Biochemist: This site mixes greasy rings with polar and charged groups, so a binder has to cover the former without stranding the latter. The target is a stress-response A/B barrel domain-containing protein from Agaricomycetes.

Its sequence is: MGIYHIVLIKFTAGTADEEIERWKEAALGLQEKIPVIKKVEVGKKIPHPFDQGWDNAVIFHFGGVDEMQSYFPHHEHIAYQKAFSSIIQDRLCFDFDVE

The starting minibinder, of 94 residues, is: MTEKEKKIEYYKKYGAAALLSAIGNNSKAITEEQKEEADEYLEENGFEDLYEYIKDIDPEEFSESEEGKELKEVLENFLKKKGIDIYDVIFDNW

Computed backbone of the complex, before any changes:
């Protein structure tokens, strides 16, 4: 039960695999740095004709909307975004409440 | 509750922390040049390192502090000077 904050990502062209792996590790690490995050999941894209070129996804699970909203201005979230903003060409954020 | 109403409630609760997040990380509404300009504007107004102001305090608690209230006004003035509507940039997070 709760909120899923789903982020689809297009990486900047030419981004090295090593930097993508560092991004995955950092995203997963937010789970331990930001108590309101119940779980972070990041994986490997399975290509699909309708994926519209999105390269990967990360999913954050929160207990509720208030918890998700407290994540956005959290200093560890801001630091994470600043560290990887150069490799994020585009993203699509989709928030989903499972009751 | 409408999306606009959600943004208003969020901004009311988090103030300066919401603006710091939006300005620093909103790649669709704020250009890299504008992010650099925001950093310069903050420095000129006594806020040289944004991370130092938020790293050890809960964002809601910061928004209610005197420094958080001052920073909120500084960031609001910056956005007004650039013609950027606050509610167009809040919640564009990843």
């Amino acid at each position: 039960m709760g909120i899923y904050h789903i982020v689809l990502i297009k990486f900047t062209a030419g981004t090295a695999d090593e930097e993508i792996e560092r991004w995955k590790e950092a995203a997963l690490g937010l789970q331990e740095k930001i108590p309101v995050i119940k779980k972070v999941e990041v994986g490997k894209k399975i290509p699909h004709p309708f994926d519209q070129g999105w390269d990967n996804a990360v999913i954050f699970h929160f207990g509720g909307v208030d918890e998700m909203q407290s994540y956005f201005p959290h200093h560890e979230h801001i630091a994470y975004q600043k560290a990887f903003s150069s490799i994020i060409q585009d993203r699509l954020c989709f928030d989903f409440d499972v009751e | 509750m409408t999306e606009k109403e959600k943004k208003i409630e969020y901004y009311k609760k988090y103030g300066a922390a919401a603006l710091l997040s939006a300005i620093g990380n909103n790649s669709k509404a704020i250009t890299e040049e504008q992010k650099e300009e925001a950093d310069e504007y903050l420095e000129e107004n006594g806020f040289e390192d944004l991370y130092e102001y938020i790293k050890d305090i809960d964002p809601e608690e910061f928004s209610e502090s005197e420094e958080g209230k001052e920073l909120k006004e500084v960031l609001e003035n910056f956005l007004k000077k650039k013609g950027i509507d606050i509610y167009d940039v809040i919640f564009d997070n990843w």

Structural biologist: The structures are computed, so read every effect on binding as a prediction rather than a measurement. Each step makes substitutions in the binder and is compared with the working design, the best so far.

Biochemist: What do S27I, I54F and N93E do together?

Structural biologist: S27 grazes target R91, I54 rests on target H75 and I78, and N93 on target F72 and H77. The combination scores level with the start, which we keep. No reliable pose emerges to explain why.

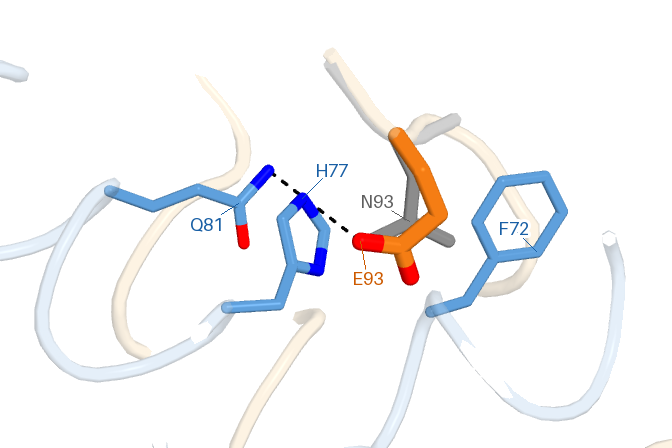
Binder N93E, old side chain gray and new orange, beside target F72, H77 and Q81 in blue. Each close-up shows one of several predicted models, with close polar atoms joined by dashes; the discussion ignores those that don't recur across predictions.

Biochemist: And K6L with K28R?

Structural biologist: K6, in the first helix, brushes target Q69. Loop residue K28 forms a salt bridge with target D90 and hydrogen-bonds to target R91's backbone. The pair is predicted to be helpful and is carried forward. L6 lightly meets target V65 and Q69, while R28 keeps the backbone bond without the salt bridge. Leucine may suit the nonpolar valine, but neither substitution can claim the credit alone.

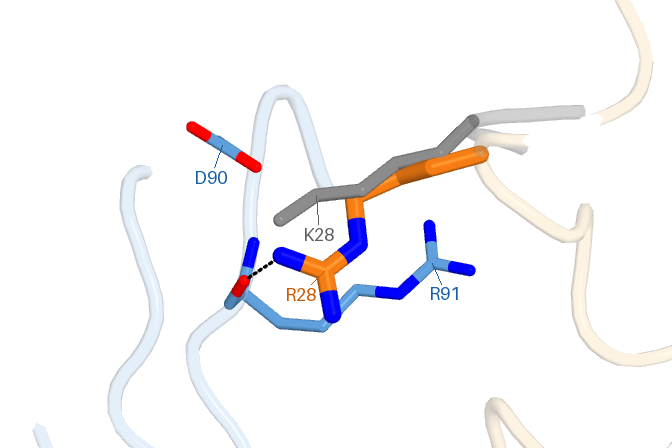
Binder K28R with target D90 and R91.

Biochemist: What about N26A, F91Y and D92R?

Structural biologist: All sit in loops. F91 lies against target Q69 and F72, while N26's backbone and D92's carboxylate engage target R91. The modelled interaction gets stronger, giving a new working design. Y91 keeps those ring contacts, both bonds to target R91 go, and binder R28 switches to target Q89's backbone. Losing a salt bridge should cost something, so the contacts don't readily explain the gain.

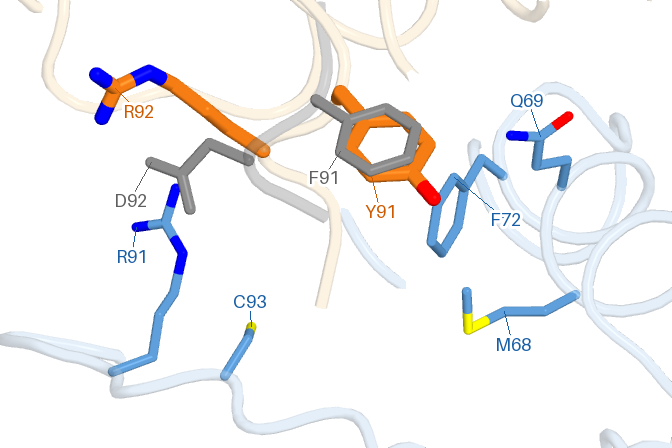
Binder F91Y and D92R with target Q69, F72 and R91.

Biochemist: How do L6W and A26S fare?

Structural biologist: L6 skims target V65 and Q69, and A26 has no steady partner. This variant scores far below the working design. W6 presses on target Q69 and F72, S26 grazes target R91, and binder Y91 loses target F72. The indole may be crowding out an existing contact.

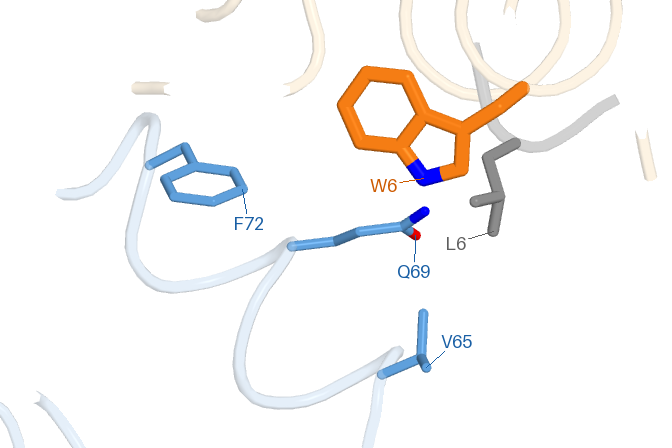
Binder L6W with target V65, Q69 and F72.

Biochemist: And L6F alone?

Structural biologist: Replacing that same leucine beside target V65 and Q69 is computed to be strongly unfavorable. The pose is uncertain, so a poor fit for the rigid ring is only a guess.

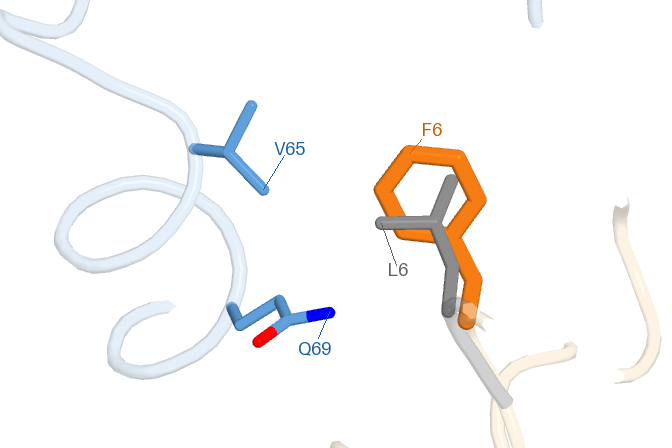
Binder L6F with target V65 and Q69.

Biochemist: What happens with A17F, Y51F and I54F?

Structural biologist: A17 just reaches target P73. In the third helix, Y51 contacts target I78 and K82, and I54 target H75 and I78. The result is less likely to bind, by the model. F17 settles on target P73 as binder Y10 loses it, F51 keeps its partners, and F54 retains only target I78. Competition for the proline may contribute.

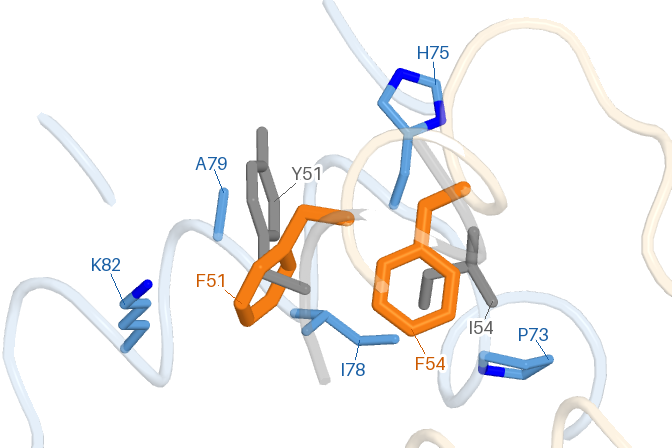
Binder Y51F and I54F with target H75, I78 and K82.

Biochemist: What does W94L do?

Structural biologist: The binder's terminal W94 nestles against target Y80, Q81, F84, I88 and R91, with a backbone hydrogen bond to target H77. The substitution is predicted to be harmful. L94 merely brushes target H5 and V7, and a new salt bridge from binder D39 to target K82 doesn't compensate. Leucine probably cannot cover the broad patch that the indole does.

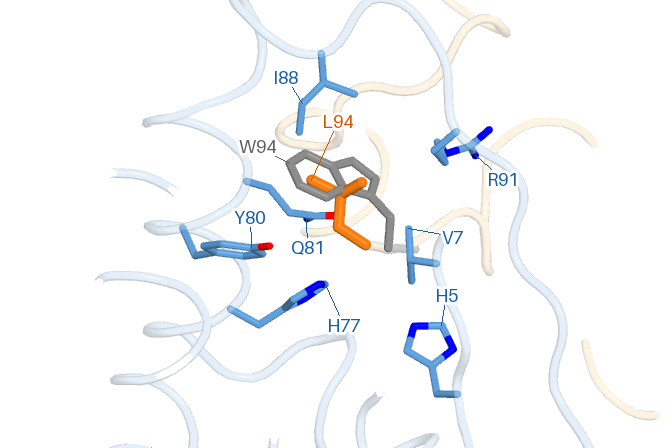
Binder W94L with target H5, V7, Y80, Q81 and I88.

Biochemist: And L6Y, Y14M and A26V?

Structural biologist: L6 sits lightly by target V65 and Q69, Y14 covers target Q69, S70 and P73, and A26 lacks a stable contact. The modelled interaction gets much weaker, with no dependable pose. Adding one ring or removing the other could be responsible.

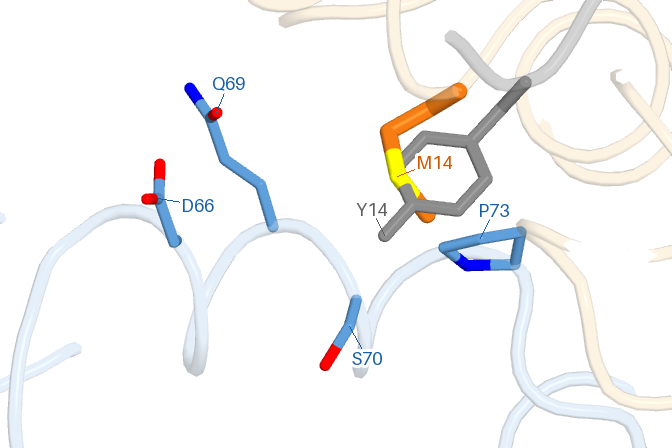
Binder Y14M with target Q69, S70 and P73.

Biochemist: How about K55L?

Structural biologist: K55, in the third helix, hardly reaches target H75. The change is predicted to be harmless but brings no gain, so lysine stays. Leucine's contact is just as faint, suggesting a peripheral position.

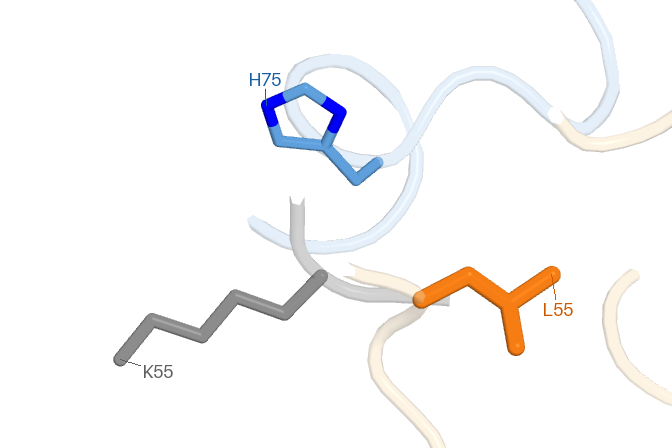
Binder K55L with target H75.

Biochemist: And N93E alone?

Structural biologist: N93, in the binder's tail, leans on target F72 and H77. This variant scores far above the working design and replaces it. E93 keeps both partners and adds target Q81, which also gains a hydrogen bond from binder W94's backbone. The longer side chain may seat the tail better, and its carboxylate could suit the histidine and amide nearby. In the first step, its companions or the different background may have hidden the benefit.

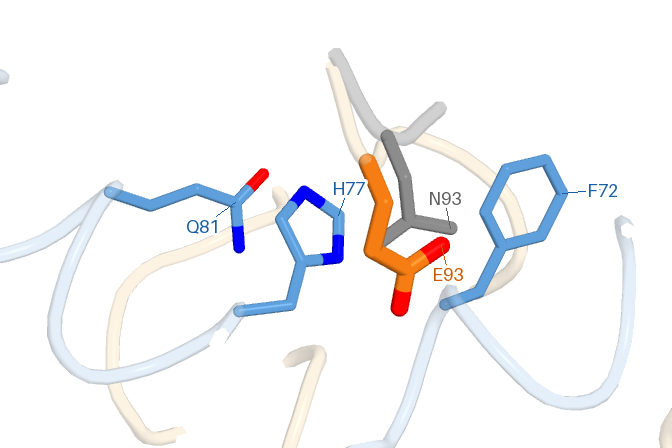
Binder N93E with target F72, H77 and Q81.

Biochemist: What comes of L6N?

Structural biologist: L6 still grazes target V65 and Q69. Asparagine is computed to be unfavorable. It keeps only the faint touch on the glutamine, so a little nonpolar contact with the valine may matter.

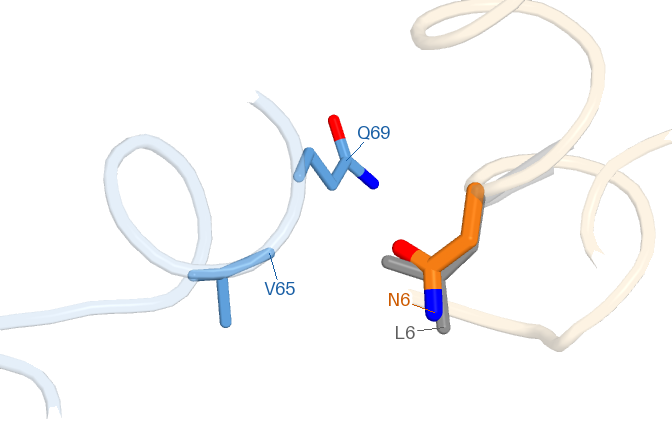
Binder L6N with target V65 and Q69.

Biochemist: What about L6I, A26P and E93Q?

Structural biologist: L6 has those same light contacts, A26 now skims target Q81 and R91, and E93 lies against target F72, H77 and Q81. By the model, the variant is far less likely to bind. P26 gains target S85 and I88, but I6 loses target V65, Q93 leaves target F72 and H77, and binder R28 loses its bonds to the backbone of target S85 and I88. Proline may displace that arginine, or glutamate's charge may be missed; this step can't separate the causes.

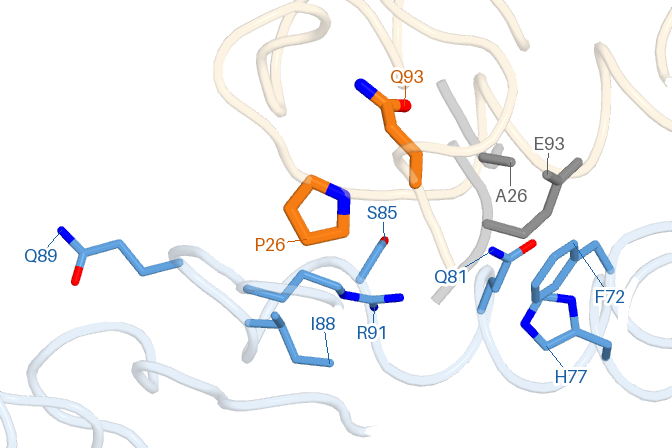
Binder E93Q and A26P with target F72, H77, Q81, S85 and I88.

Biochemist: And L6Y by itself?

Structural biologist: Trading leucine's touch on target V65 and Q69 for tyrosine is predicted to be very harmful. Y6 does rest against the valine, so contacts alone don't explain it, but the result fits a position that dislikes aromatic rings.

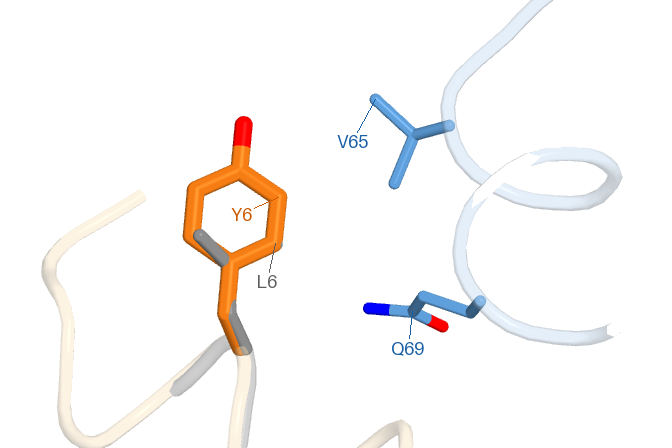
Binder L6Y with target V65 and Q69.

Biochemist: What do A17M, R28D and E93R give?

Structural biologist: A17 brushes target P73, R28 hydrogen-bonds to target S85 and I88, and E93 contacts target F72, H77 and Q81. The set scores far below the working design. M17 leans on the proline, but D28 has no steady partner and R93 only grazes target D95. The charge reversals plausibly release both loops.

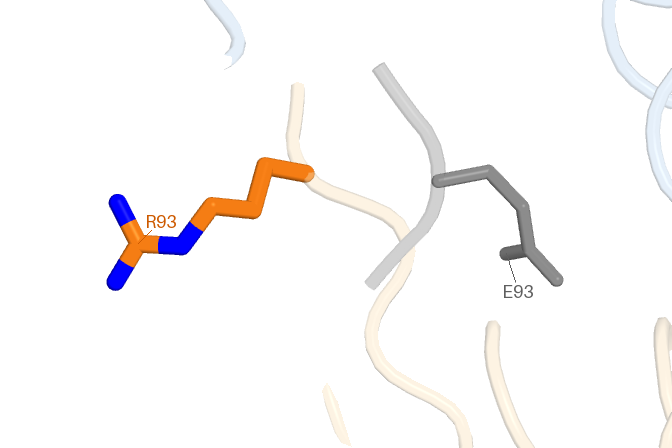
Binder E93R, with the old binder overlaid on the new pose and no target residue near enough to draw.

Biochemist: And L6R with Y14T?

Structural biologist: L6 borders target V65 and Q69, and Y14 spans target Q69, S70 and P73. Together the changes are computed to be highly unfavorable. Without a trustworthy pose, I can only suggest that threonine covers too little or that arginine suits the valine poorly.

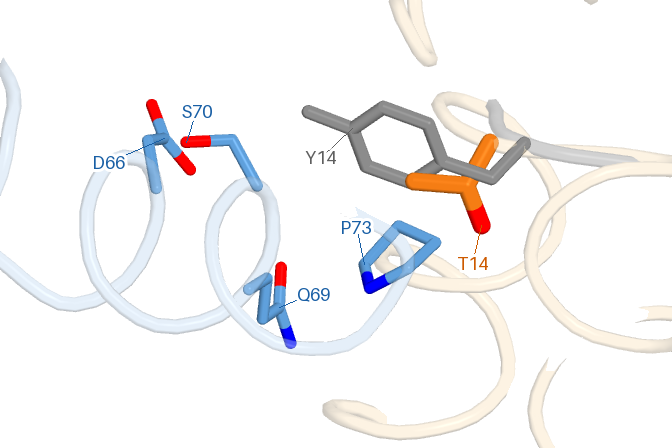
Binder Y14T with target Q69, S70 and P73.

Biochemist: How do A17R and R28L fare?

Structural biologist: A17 lightly meets target P73, while R28 bonds to the backbone of target S85 and I88 and to the serine's hydroxyl. The modelled interaction gets weaker. R17 gains a hydrogen bond to the proline's backbone, but L28 holds no steady contact, probably because its side chain cannot donate hydrogen bonds.

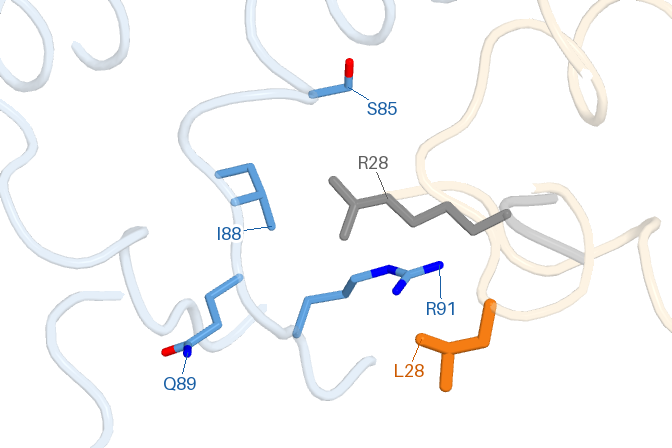
Binder R28L with target S85, I88, Q89 and R91.

Biochemist: Which design comes out best overall?

Structural biologist: The one carrying K6L, N26A, K28R, F91Y, D92R and N93E. It scores far above the start, with a confidently predicted interface.

Its sequence is: MTEKELKIEYYKKYGAAALLSAIGNASRAITEEQKEEADEYLEENGFEDLYEYIKDIDPEEFSESEEGKELKEVLENFLKKKGIDIYDVIYREW

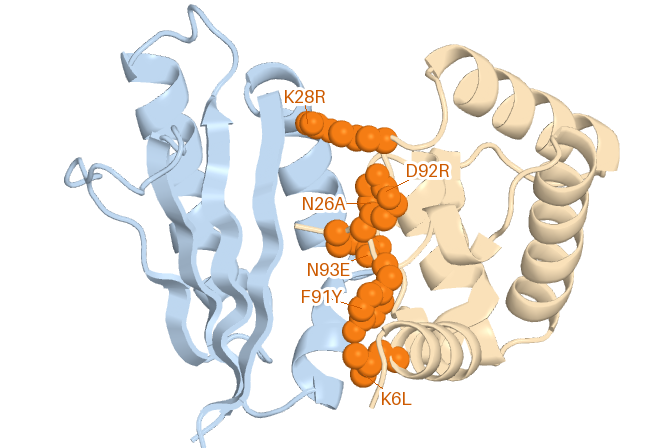
The whole final complex, target pale blue and binder pale orange, with side chains that differ from the start as orange spheres.

Biochemist: So what does this target want from a binder?

Structural biologist: The predictions favor a tail with glutamate at 93, against target F72, H77 and Q81, and tryptophan at 94, over target Y80, F84 and I88. They also favor leucine at binder position 6, despite its light contact. Single substitutions support all three.

The evidence is less direct for binder Y10, Y14 and Y91, whose rings cover the target helix around Q69 and F72, and for binder R28, which donates hydrogen bonds to target S85 and I88. The predictions argue against aromatic rings or a small polar group at binder position 6, against shrinking 94 and, more tentatively, against removing or reversing the charges at 28 and 93. An added contact tends not to pay when established ones are lost with it.